A phenylalanine, with its flat, water-avoiding ring, sits in a loop near the end of our target, a DUF3892 domain-containing protein from a Betaproteobacteria bacterium. The binder is a nanobody, numbered sequentially along its chain rather than by an antibody scheme.

Target: MSARRIKAVRTRRLKGNEEVTHLGEGPGSGYRWLSVREVIRAIEAGERFYIEAGSESLLLSVQKASDGRKSLAVGFEPSAELLLTLPRDPG

Starting binder: QVQLQESGGGLVEAGGSLRLSCLGSGLTSSPDLMGWFRQAPGKEREFVASINILFDTTNYADSVKGRFTISRDNAKNTVYLQMSSLKPEDTAVYYCAGPFGRESIVWGQGTQVTVSS

Predicted complex (target, then binder):
């Protein structure tokens, strides 16, 4: 089974916080961009995504807030904050 | 709905060994990452060990390296924590946990480990 590596992110500032909106994947030059919602749906469909942080490969997972909203998490962290360590849009 | 149940805790003398088990049940979203955590009285829950099933790697807190081993049995859907050279400082409630793609992180109810001097 292979996993899809996330190499970059696109972000926006919302209420003073930087938030990930898209995740970039793909071999070679140029990224294929997926929205956070698309990645959540892919994980729910059984696909696997990960990032590299130093020498570690960290899996992405889906978490669900008490009000039912879904979001991404990295490893055992309850948030996607580690995604902010990735390069932004390579342009 | 995924449920996790720990077992194998108990009272053991310092220097002794225990093996904890974490049995998963419920809806089948096979976990790719499982971990053990512990919480001593008056302290916050702390990381002990994890196994990344997808990449077949393990990680340990510095305080347990060389003494604890995390492993799993694919056929039994079970994750283990082999604890050796136990110290009174290892006394805690031990929890297993795992992110399951479609669900928030699932926690077990915990199993007490007490290491007497």
């Amino acid at each position: 089974m292979s996993a899809r590596r996330i190499k970059a992110v696109r972000t926006r500032r919302l209420k003073g916080n930087e938030e990930v909106t898209h995740l970039g994947e793909g071999p070679g030059s140029g990224y294929r961009w997926l929205s956070v919602r698309e990645v959540i749906r892919a994980i729910e469909a059984g696909e696997r995504f990960y990032i590299e942080a130093g020498s570690e490969s960290l899996l992405l997972s889906v978490q669900k807030a008490s009000d039912g909203r879904k979001s991404l998490a990295v490893g055992f962290e309850p948030s996607a904050e580690l995604l902010l360590t990735l390069p932004r849009d390579p342009g | 709905q995924v449920q996790l149940q720990e077992s194998g805790g108990g009272l053991v003398e310092a220097g002794g060994s225990l093996r904890l088990s974490c049995l998963g049940s419920g809806l089948t979203s096979s976990p790719d990452l499982m971990g053990w955590f512990r919480q001593a009285p008056g302290k916050e829950r702390e990381f002990v060990a994890s196994i990344n099933i997808l990449f077949d790697t393990t990680n340990y807190a510095d305080s347990v390296k060389g003494r604890f081993t995390i492993s799993r049995d694919n056929a039994k859907n079970t994750v283990y924590l082999q604890m050796s050279s136990l110290k009174p400082e290892d006394t805690a409630v031990y929890y297993c946990a795992g992110p399951f793609g479609r669900e928030s992180i699932v926690w077990g109810q915990g199993t007490q480990v007490t290491v007497s001097s």

All structures and outcomes here come from computing and comparing predicted interfaces, not from measurement. Every edit is to the binder, and each mutant is judged against the working design, the best so far. That begins as the starting binder, which has no reliable placement on the target.

## Mutant 1

Are F55→Y in CDR2 and S104→N in CDR3 bad news for binding?

Result: Yes, the prediction worsens. Both edits add polar bulk, but neither design settles on the target, so contacts cannot tell us why.

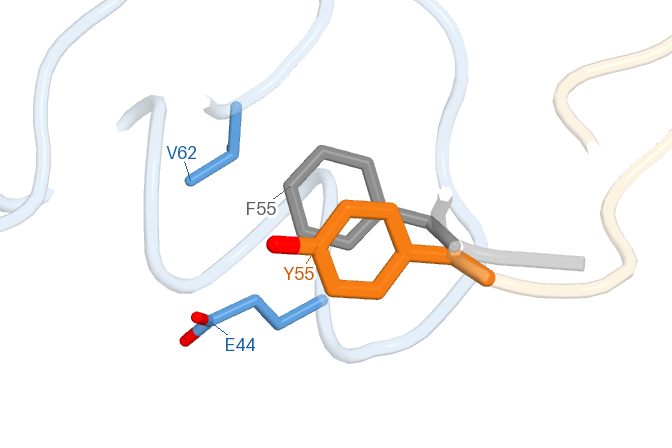
F55→Y near target E44 and V62, with the old side chain gray, the new one orange and target residues blue. Only one of the repeated predictions is pictured each time, with dashes for its possible hydrogen bonds; a bond that most other predictions lack is treated as absent in the text.

## Mutant 2

What do P99→I and G101→A, both in CDR3, do to affinity?

Result: They raise predicted affinity, and both are kept. A credible pose appears, with I99 against target S61, G75 and F76, while A101 makes no consistent contact. Isoleucine plausibly suits the nonpolar ring, but either edit could help by reshaping the loop.

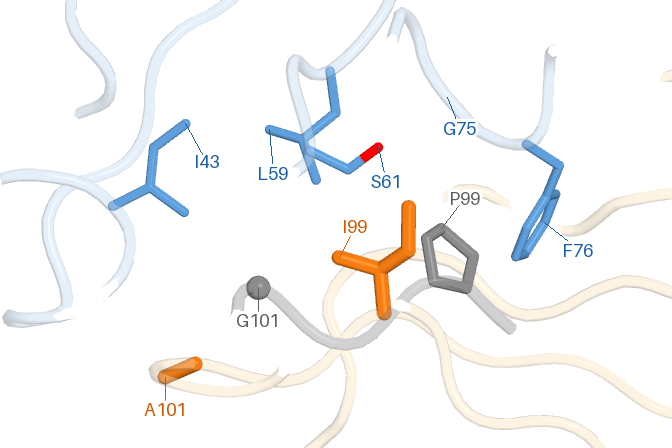
P99→I and G101→A with target I43, L59, S61, G75 and F76.

## Mutant 3

How would you rate M34→V in CDR1 with F55→H: helpful, harmful or neutral?

Result: Harmful, by prediction. Binder M34 only grazes target F76, whereas F55 rests against target Y50 and S57. The mutant has no dependable pose. Histidine may be too polar a partner for the tyrosine ring, though the valine could also matter.

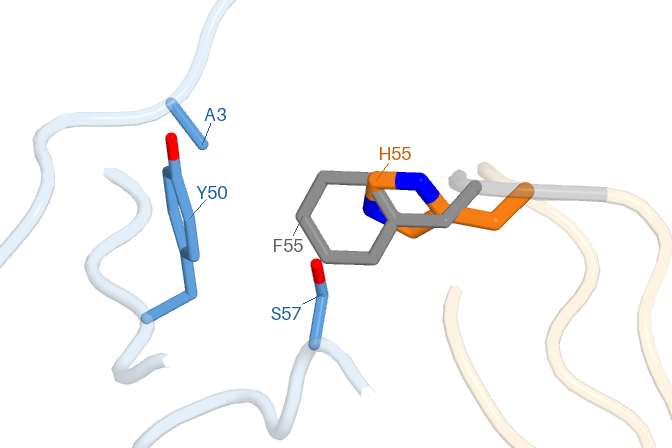
F55→H with target A3, Y50 and S57.

## Mutant 4

Is a mutant with L54→I and F55→S likely to gain or lose affinity?

Result: It is predicted to lose affinity. These CDR2 neighbors lie against the target, L54 at R48 and F55 at Y50 and S57, and after the edits the pose is uncertain. Giving up a whole ring for serine seems the likelier cause.

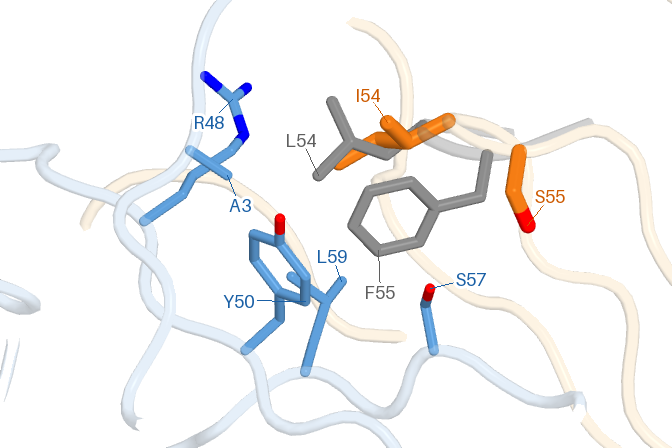
L54→I and F55→S with target A3, R48, Y50, S57 and L59.

## Mutant 5

Is F55→L on its own bad news?

Result: Yes, predicted binding weakens. Leucine is still hydrophobic, yet the binder loses its defined placement. The target surface at Y50 and S57 apparently favors the size or flat face of phenylalanine.

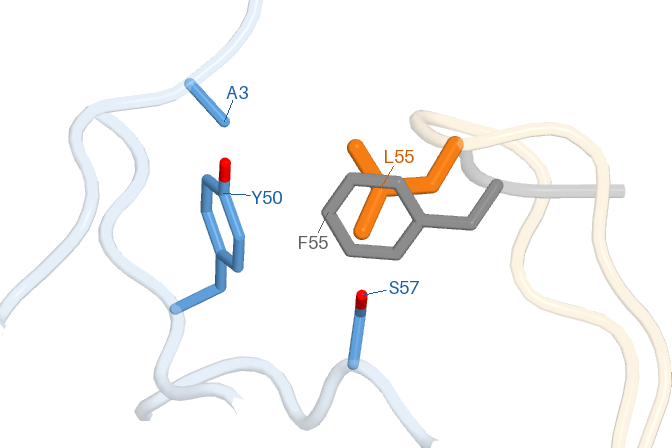
F55→L with target A3, Y50 and S57.

## Mutant 6

What happens to affinity with D32→S in CDR1 and I99→F?

Result: Predicted affinity falls sharply. Binder D32 touches target L59 and forms a salt bridge with target R48, which uncharged serine cannot do. Phenylalanine may also crowd the space I99 fills by target S61, G75 and F76. No trustworthy pose remains to separate these explanations.

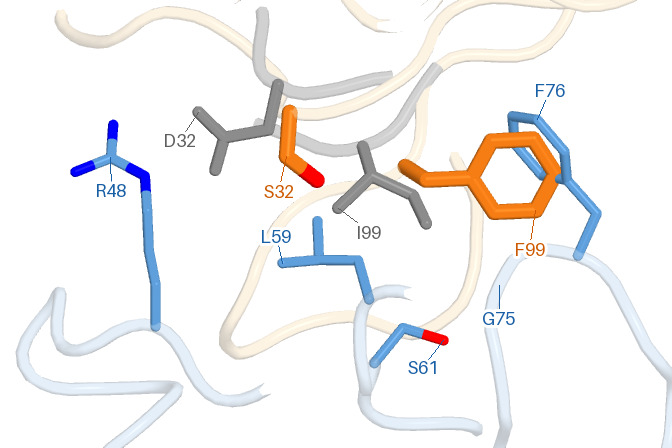
D32→S and I99→F with target R48, L59, S61, G75 and F76.

## Mutant 7

Do L33→I in CDR1 and N52→H in CDR2 help, hurt or make no difference?

Result: They hurt in the prediction. Binder L33 leans on target F76, N52 brushes target S57, and the mutant cannot be placed reliably. Earlier branching at 33 or a ring at 52 might disturb the fit.

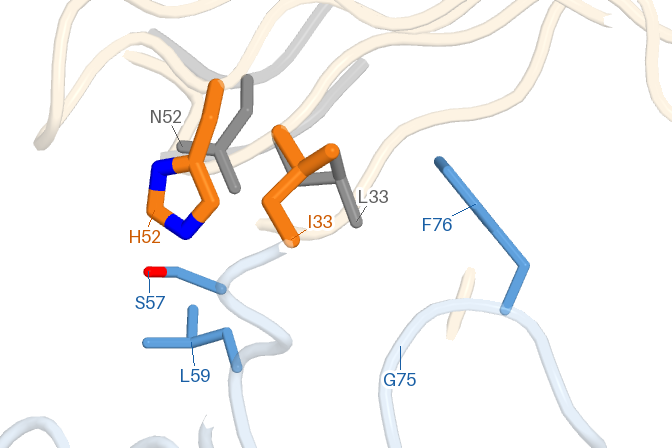
L33→I and N52→H with target S57, L59, G75 and F76.

## Mutant 8

Should we expect a gain or a loss from L33→Q with I99→V?

Result: A large predicted gain, and both edits join the working design. Q33 keeps leucine's contact with target F76, and also lies against target L59 and hydrogen-bonds to its backbone. The smaller V99 still meets F76. In CDR2, N52 gains a hydrogen bond to the target's S57 backbone, S50 reaches F76 and L54 reaches L59.

Glutamine's amide can pair with a strand's backbone as leucine cannot, and valine may allow closer seating, but their shares are unknown.

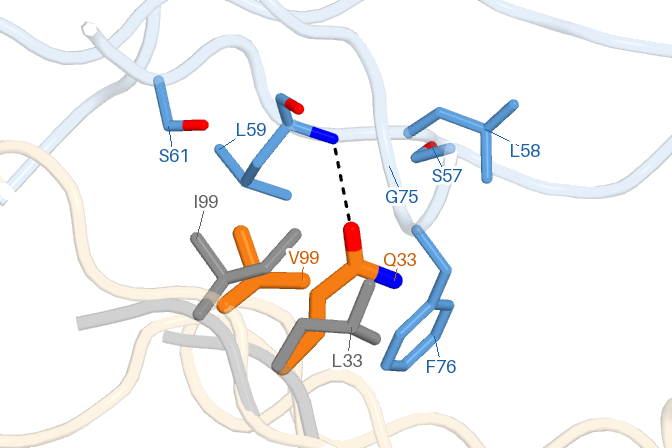
L33→Q and I99→V with target S57, L58, L59, S61, G75 and F76.

## Mutant 9

Are N52→V and, in CDR3, R102→Y bad news for the binder?

Result: Yes, predicted binding is much weaker. Valine has no amide, and the bond to target S57 disappears. Y102 still touches target E44 and removes a positive charge near target R48, but its hydrogen bond goes to the backbone of I43 instead of E44. Binder L54 and F55 both leave target L59, suggesting that CDR2 loosens.

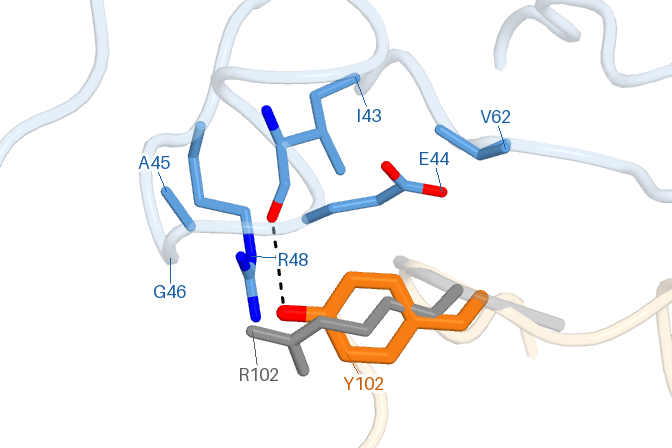
R102→Y with target I43, E44, A45, G46, R48 and V62.

## Mutant 10

What does N52→V do to affinity when paired with A101→Y?

Result: The pair greatly reduces modelled affinity. The bond to target S57 goes again. Y101 stays against target R48, but trades alanine's backbone pairing with target V62 for a bond to the G46 backbone. Binder Q33 loses target L59, and S50 loses F76. Two large drops now share V52, which casts suspicion on it without clearing either tyrosine.

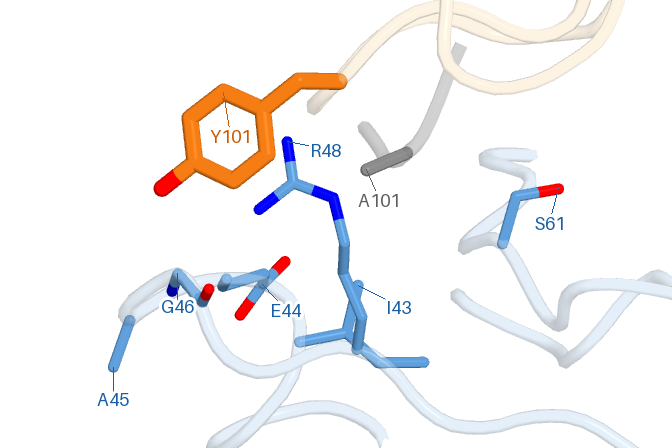
A101→Y with target I43, E44, A45, G46, R48 and S61.

## Mutant 11

Are F55→I and, at the base of CDR3, A97→P helpful, harmful or neutral?

Result: Very harmful, as modelled. F55 now spans target A3, Y50, S57 and L59, while isoleucine keeps only S57, echoing leucine's poor showing. P97 retains alanine's contact with target F76 but may strain the loop, since binder I105 slips off target P78. A new bond from Q33 to the target's S57 backbone does not compensate.

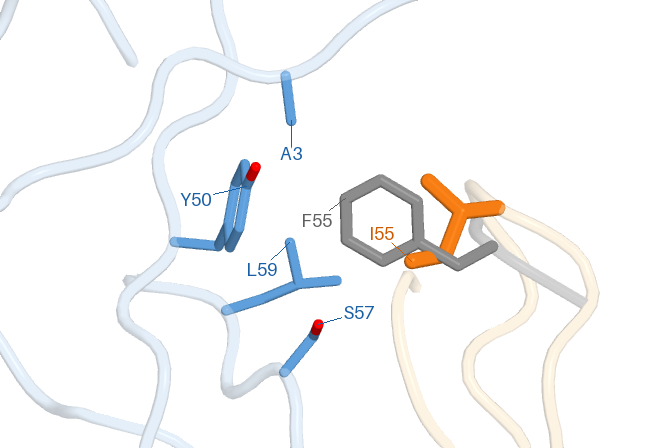
F55→I with target A3, Y50, S57 and L59.

## Mutant 12

Are F100→N and S104→R, both in CDR3, likely to win or cost affinity?

Result: They are expected to cost a great deal. Position 100 makes only glancing contact either way. S104 skims target V62, Q63 and K64, whereas arginine presses against Q63. That bulk may displace the binder, as L54 and F55 lose target L59 and A101 loses target R48.

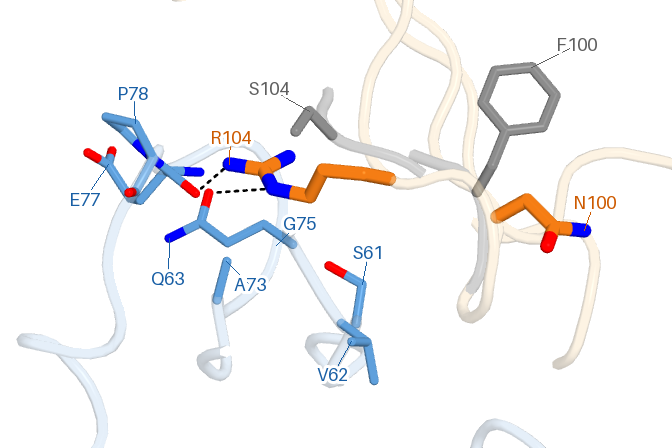
F100→N and S104→R with target S61, V62, Q63, A73, G75, E77 and P78.

## Mutant 13

Is S104→G bad news for binding?

Result: No, it is very good news for predicted binding, and it is carried forward. In place of serine's faint contacts, G104 makes a backbone-to-backbone hydrogen bond with target V62. Binder I105 gains target A73, and R102 no longer sits close to the like charge of target R48. Glycine, flexible and without a side chain, probably lets the loop approach the strand.

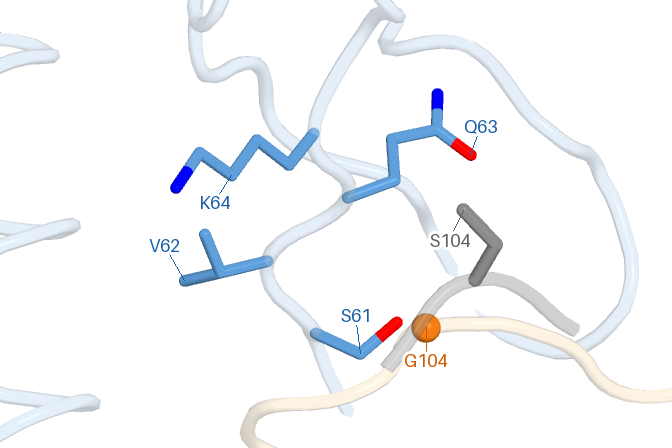
S104→G with target S61, V62, Q63 and K64.

## Mutant 14

What does F100→N alone do to affinity?

Result: It reduces predicted affinity. Both residues merely brush target S61, so direct contact does not explain this. Binder R102 gains target I43, but Q33 loses target F76, and L54 and F55 lose target L59. The ring may support the binder's own loop arrangement.

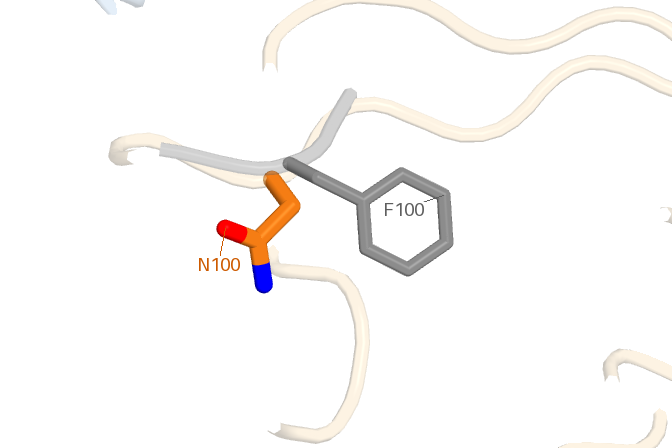
F100→N, with no target residue near enough to draw.

## Mutant 15

How would you rate D32→I with N52→W?

Result: They hurt badly in the prediction, leaving no convincing pose. Isoleucine cannot keep the salt bridge to target R48, and tryptophan puts a large ring where asparagine bonds to the target's S57 backbone. Either could be responsible.

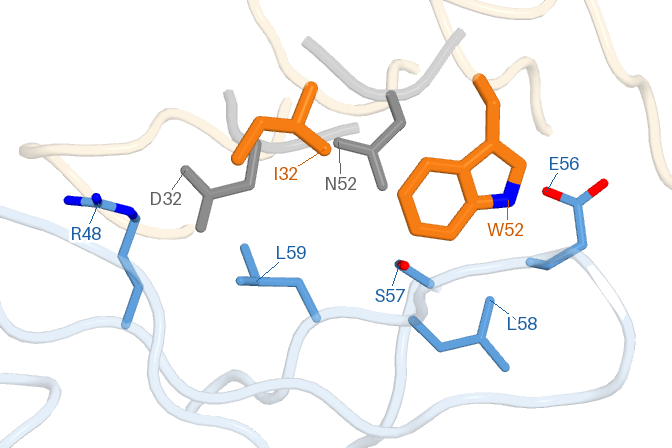
D32→I and N52→W with target R48, E56, S57, L58 and L59.

## Mutant 16

Is L54→I alone likely to gain or lose affinity?

Result: Neither; predicted affinity roughly holds, and the working design stays. I54 keeps target L59 but lets go of R48, and F55 loses target A3. Those contacts seem dispensable, which points toward F55→S as the trouble in mutant 4, although the background differs.

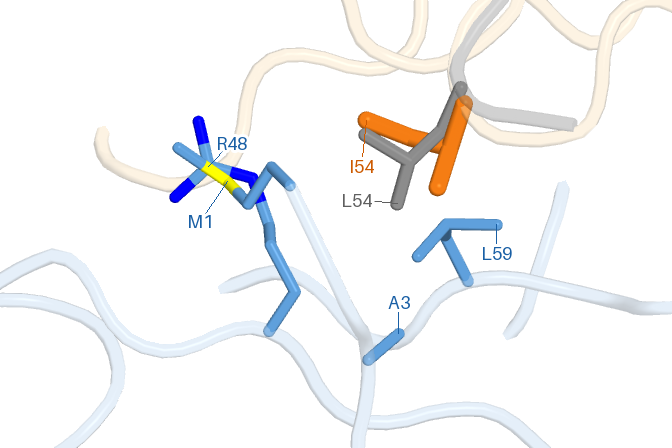
L54→I with target M1, A3, R48 and L59.

## What this target wants

The best design is mutant 13, carrying L33→Q, P99→V, G101→A and S104→G. It has a confidently modelled interface and is predicted to bind far better than the start.

Final binder: QVQLQESGGGLVEAGGSLRLSCLGSGLTSSPDQMGWFRQAPGKEREFVASINILFDTTNYADSVKGRFTISRDNAKNTVYLQMSSLKPEDTAVYYCAGVFAREGIVWGQGTQVTVSS

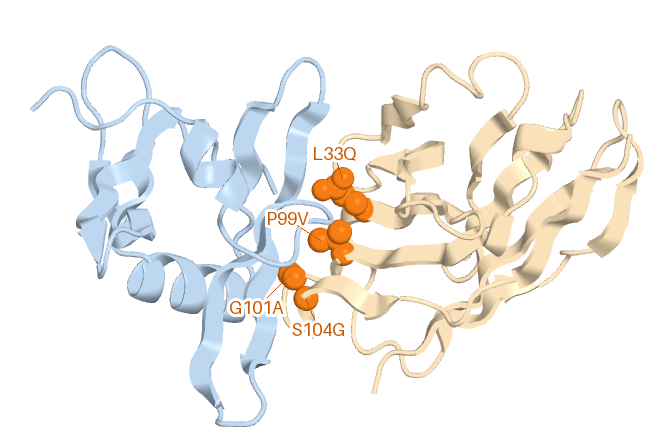
The final complex, with the target pale blue, the binder pale orange and the side chains that differ from the start as orange spheres.

The predictions favor surrounding target F76 with mostly nonpolar side chains, here binder F37, A97, V99 and I105, joined by Q33 and S50. They also favor hydrogen bonds to the target's backbone: amides at binder 33 and 52 for L59 and S57, R102 for E44, and small residues, A101 and G104, whose own backbones pair with V62.

Binder D32 supplies a negative charge for target R48, and N59 bonds to target E56. Position 55 prefers phenylalanine against target Y50 and its neighbors, 54 accepts leucine or isoleucine, and 100 does better with its ring despite little direct contact.

The clearest edits to avoid are F55→L and F100→N, each predicted to weaken binding alone. Removing the charge at 32, replacing the amide at 52 and adding bulk at 99, 101 or 104 also look unfavorable, though that evidence comes only from paired edits.